The target is 8-oxo-dGTP diphosphatase from Acidobacteriota: MKDKLGETMLLKQVVAAVIVRNGRVLICQRTERQAFALQWEFPGGKVEDGEDLAQALVRELSEELGINALVEQQITTVQHPYPEGGGLELHFFLVKEFAGEIENRIFREVRWEKREALDAESFLEADREVVRRIAESQDWLIDD

The starting antibody Fv, numbered sequentially along each chain: VH: EVTLKESGPALVKPTQTLTLTCTFSGFSLNKLLKGVGWIRQPPGKALEWLANIYSEDLKVYNPSLKNRLTISKDTSKNQVVLTMTNMDPVDTATYYCARARGLYFAVWGQGTMVTVSS VL: DIQMTQSPSSLSASVGDRVTITCLASEDLYRQLAWYQQKPGKAPKLLIYAASTLQSGVPSRFSGSGSGTDYTLTISSLQPEDFATYYCQQAVRAPLTFGGGTKVEIK

All structures and binding outcomes described here were predicted by computation, and none was measured.

The first variant was VH G102K, in CDR-H3, where the glycine had no lasting contact with the target. Computed binding went up, and this variant became the parent. The lysine lay against target Q39 and hydrogen-bonded to the backbone of target E121, which probably outweighed its closeness to the positive charge of target R128.

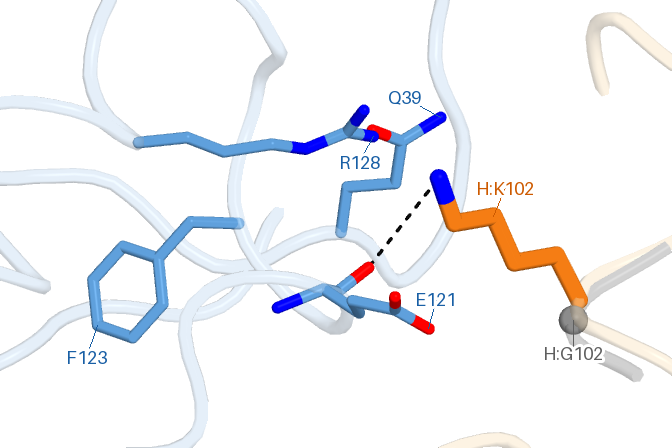
VH G102K, with the old residue in gray, the new side chain in orange, and target Q39, E121, F123 and R128 in blue. Here and below, any dashes link polar atoms that lie close in one sampled model; the text counts only contacts that most of the models share.

VH V60S replaced a CDR-H2 valine that rested on target E32 and L38. The mutation was predicted to be severely damaging and was dropped. The complex could not be modelled reliably, so the loss of nonpolar cover for target L38 is only a possible cause.

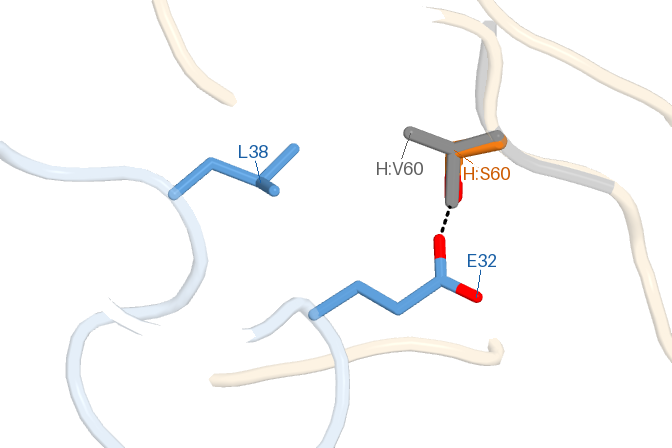
VH V60S beside target E32 and L38.

VL V92N changed a CDR-L3 valine that touched target A35 and made main-chain hydrogen bonds with target F36 and A37. The modelled interface improved, and the mutation joined VH G102K in the parent. Asparagine kept those contacts and added a hydrogen bond to the backbone of target F36. That bond to the loop may have more than repaid the packing lost at VH L32, L33 and V60.

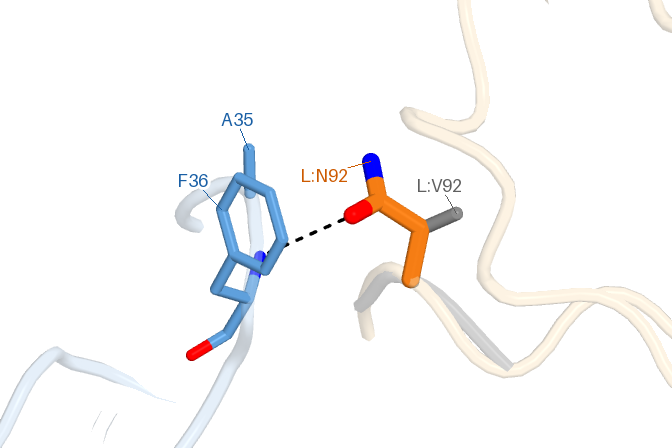
VL V92N with target A35 and F36.

VL R93Y altered the next residue, an arginine lying along target R33 and Q34. Computed binding was essentially unchanged, and the parent was kept. Tyrosine met the same two residues, suggesting that this contact did not depend on a positive charge.

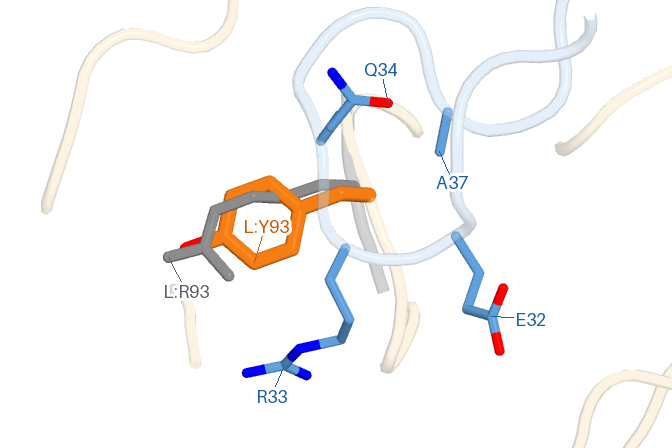
VL R93Y near target E32, R33, Q34 and A37.

VH E56N + VH A106D + VL R93Y combined the same replacement, beside target R33 and Q34, with mutations at two positions that had no stable target contact. By the model, this variant was less likely to bind, and it was set aside. VH N56 only grazed target R111, VL Y93 kept the arginine's partners, and VH L33 gained target Q39. VH D106 found no target partner and may have unsettled CDR-H3, but it was never tested alone.

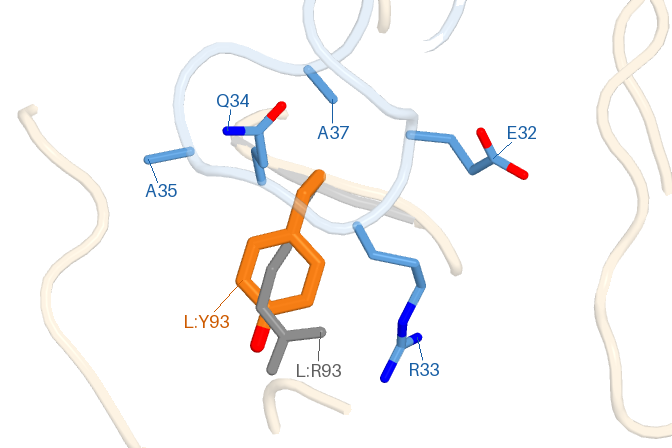
VL R93Y, one of the three mutations, with target R33, Q34 and A35.

VH L33Y enlarged a CDR-H1 leucine seated against target L38 and S122. Computed binding fell sharply, so the leucine stayed. Tyrosine kept both partners and reached target Q39, but neighboring VH L32 lost target W40. The ring may have been too bulky for the loop to sit as before.

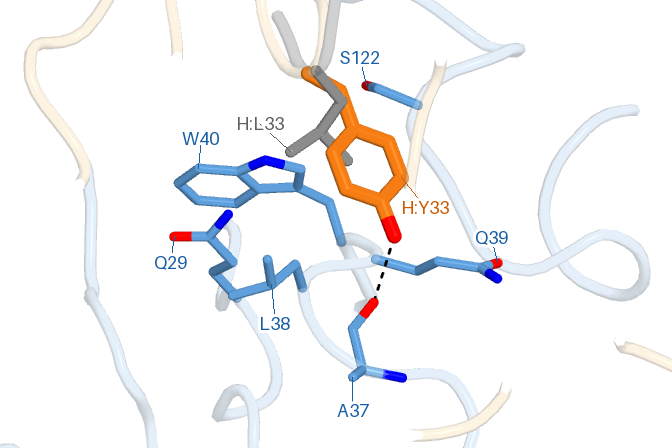
VH L33Y among target L38, Q39, W40 and S122.

VL N92Y replaced the asparagine that touched target A35 and bonded to the backbone of target F36 and A37. It was predicted to diminish binding greatly and was not kept. The main-chain bonds survived and the ring met target F36, but the extra hydrogen bond disappeared and VL Y30 lost target A35. Aromatic packing seemed a poor substitute for the small polar side chain.

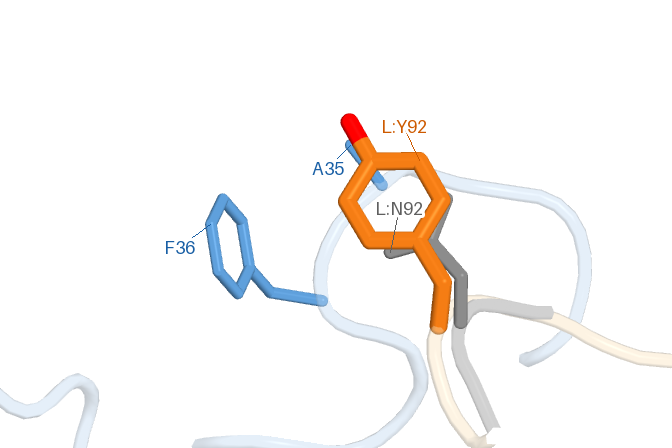
VL N92Y next to target A35 and F36.

VH L33F returned to the leucine on target L38 and S122. The modelled interface deteriorated markedly, leaving the parent unchanged. Phenylalanine also added target Q39, while VH Y54 lost target L38. Since both aromatic residues fared badly here, ring size or shape is a likelier cause than the tyrosine hydroxyl.

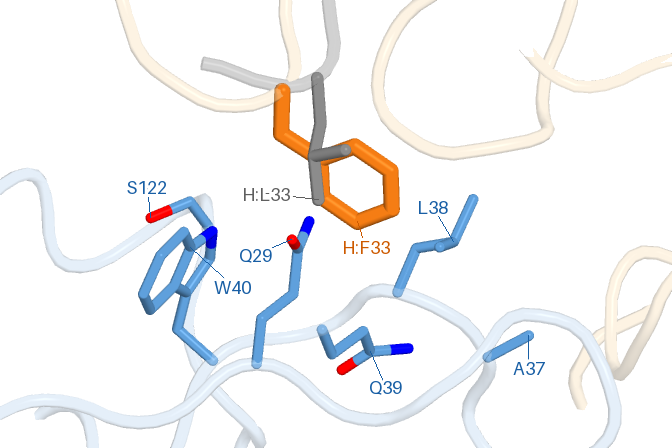
VH L33F amid target L38, Q39, W40 and S122.

VL Q32W exchanged a CDR-L1 glutamine that leaned on target F36. Computed binding went down, and the glutamine was retained. Tryptophan held that contact and extended to target Q39, so the contacts alone did not explain the decline.

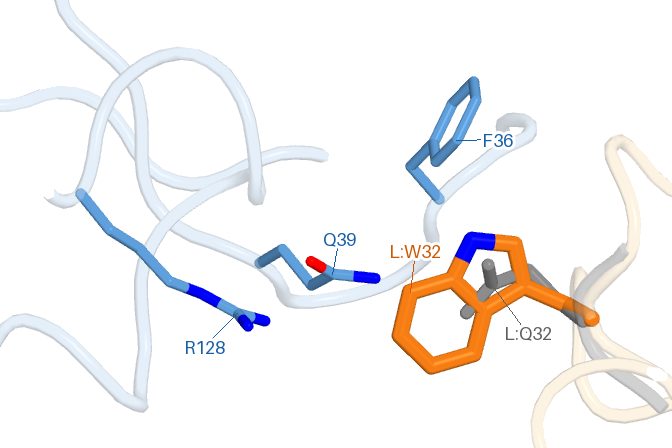
VL Q32W with target F36, Q39 and R128.

VH Y54I + VH L103I + VL Q32L changed a tyrosine on target L38, a leucine brushing target A37 and L38, and the glutamine on target F36. The combination was far less likely to bind, by the model, and was discarded. No trustworthy binding geometry emerged. Reshaping three residues around one nonpolar patch may have spoiled the fit, though their effects could not be separated.

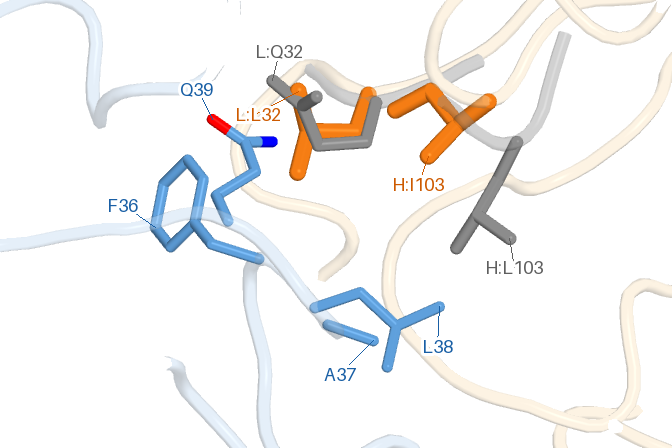
VH L103I and VL Q32L, superimposed on the earlier design's pose, with target F36, A37, L38 and Q39.

VH L58Y + VL N92I + VL A94W replaced a leucine touching target L38 and R108, the asparagine bonded to target F36 and A37, and an alanine held against target E32 by a main-chain hydrogen bond. Predicted binding dropped steeply, and none was adopted. The model could not place the antibody with confidence. Added bulk near the paired backbones and loss of the asparagine amide are both plausible causes.

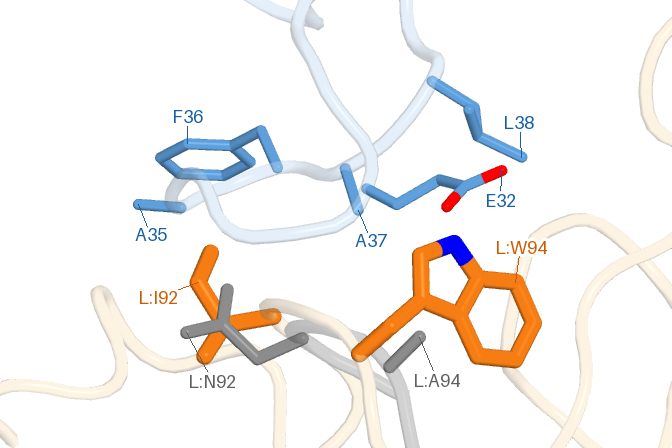
VL N92I and VL A94W near target E32, A35, F36, A37 and L38.

VH K102T + VL N92F + VL P95D altered the lysine on target Q39, the same asparagine, and a proline that skimmed target R33. Together they were predicted to be damaging, so the parent stood. VH T102 only brushed target E121 and S122, VL F92 traded the extra hydrogen bond for packing on target F36, and VL D95 had no steady partner. Undoing both earlier gains probably contributed, although several surrounding contacts also shifted.

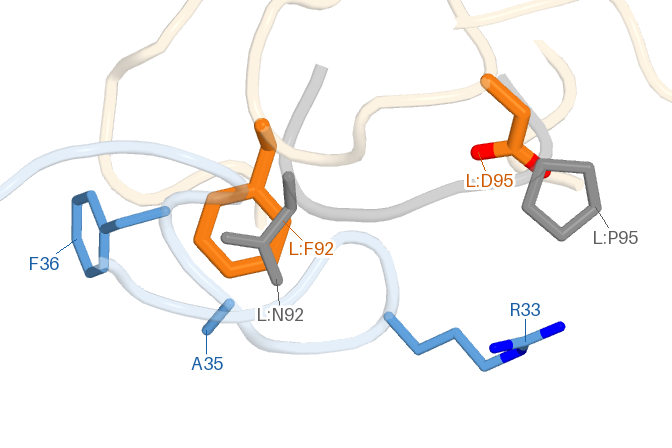
VL N92F and VL P95D with target R33, A35 and F36.

VH Y54R + VH K102R + VL N92S changed residues that contacted target L38, target Q39 and the target A35 to A37 stretch, respectively. This set was predicted to diminish binding severely and was rejected. Without a dependable model of the complex, the reason remained uncertain, though a charge beside nonpolar target L38 could have been costly.

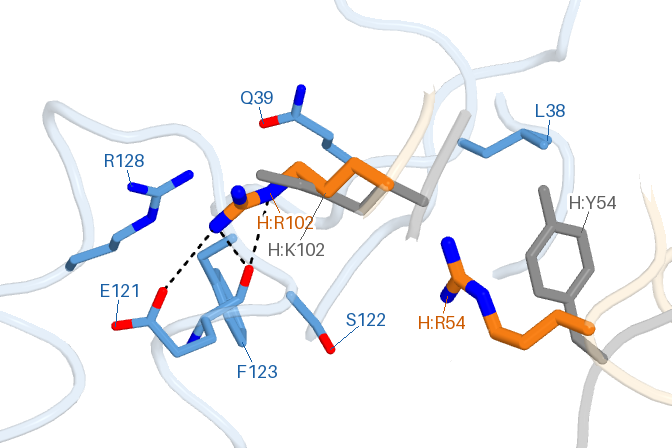
VH K102R and VH Y54R around target L38, Q39, E121 and R128.

VH L58Y was then tried alone, at the CDR-H2 leucine against target L38 and R108. Computed binding went far down, and the leucine remained. Tyrosine kept both contacts and hydrogen-bonded to target E32, while VH E56 gained a salt bridge to target R111 but approached the like-charged target E109. Crowding or repulsion may have mattered, but these contacts did not readily explain so large a loss.

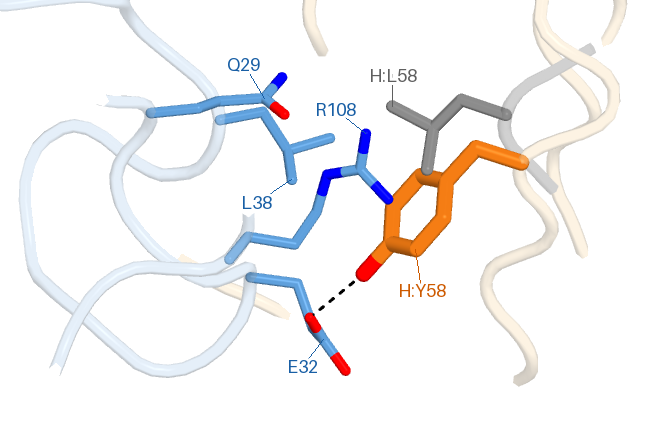
VH L58Y beside target Q29, E32, L38 and R108.

VH L103K put a charge in place of the CDR-H3 leucine that lightly touched target A37 and L38. The model made this variant much less likely to bind, and it was abandoned. No convincing arrangement of the complex was found. Lysine may have been shielded from water there without a compensating partner.

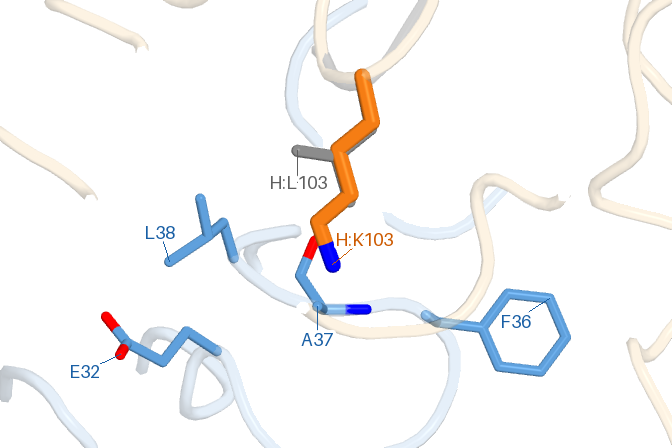
VH L103K, overlaid on the earlier design's pose, with target E32, F36, A37 and L38.

VL A94K lengthened the alanine that touched target E32 and bonded to its backbone. The mutation was predicted to be highly damaging and was left out. The antibody's position became uncertain. Despite the nearby acid, there may have been too little room for lysine where the two backbones met.

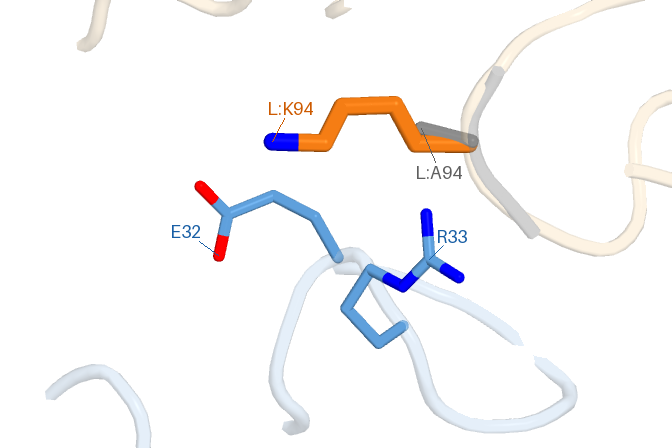
VL A94K next to target E32 and R33.

VH E56N + VL R93Y + VL P95S changed the glutamate with no settled contact, the arginine along target R33 and Q34, and the proline grazing target R33. The combination was predicted to boost binding, and all three were carried forward. VH N56 hydrogen-bonded to target E109, VL Y93 added target A35, and VL S95 made no lasting contact. Elsewhere, VH L33 gained target Q39 and VL A94 gained target L38, while VH Y54 and V60 lost their contacts. A neutral amide near target E109 and a more flexible CDR-L3 may both have helped, but no single mutation can take the credit.

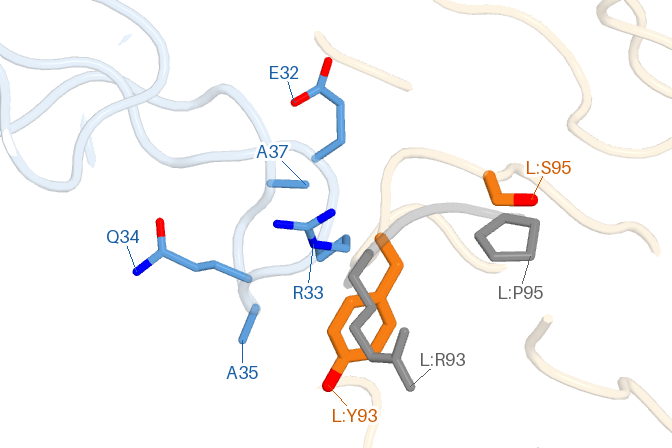
VL R93Y and VL P95S along target E32, R33, Q34, A35 and A37.

That variant was the best overall, carrying VH E56N + VH G102K + VL V92N + VL R93Y + VL P95S. By the model it was far more likely to bind than the starting design, although its interface was predicted with only moderate confidence.

Its sequence: VH: EVTLKESGPALVKPTQTLTLTCTFSGFSLNKLLKGVGWIRQPPGKALEWLANIYSNDLKVYNPSLKNRLTISKDTSKNQVVLTMTNMDPVDTATYYCARARKLYFAVWGQGTMVTVSS VL: DIQMTQSPSSLSASVGDRVTITCLASEDLYRQLAWYQQKPGKAPKLLIYAASTLQSGVPSRFSGSGSGTDYTLTISSLQPEDFATYYCQQANYASLTFGGGTKVEIK

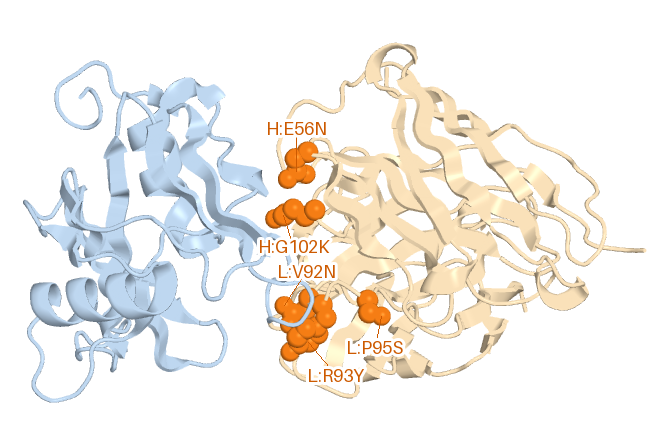
The final complex, with the target in pale blue, the antibody in pale orange and the mutated side chains as orange spheres.

The predictions favor a binder whose CDR-L3 runs close along the target loop from E32 to A37, with main-chain hydrogen bonds from VL positions 92 and 94. They prefer asparagine at VL 92, where it adds a bond to the target backbone, and a small alanine at VL 94, while VL 93 accepts arginine or tyrosine. VL Y30 and Q32 cover target F36, and leucines at VH 33 and 58 suit target L38. Lysine at VH 102 is favored against target Q39. VH K34 and R101 form salt bridges with target E121, and VH L32 rests on target W40, though none of these three was varied. VH N56 and VL S95 have support only in combination with VL Y93.

The models argue against aromatic rings at VH 33, VH 58 and VL 92, tryptophan at VL 32, lysine at VH 103 or VL 94, and serine at VH 60. Larger side chains often touched more of this target while lowering computed binding, so an added contact alone is weak grounds for keeping a mutation.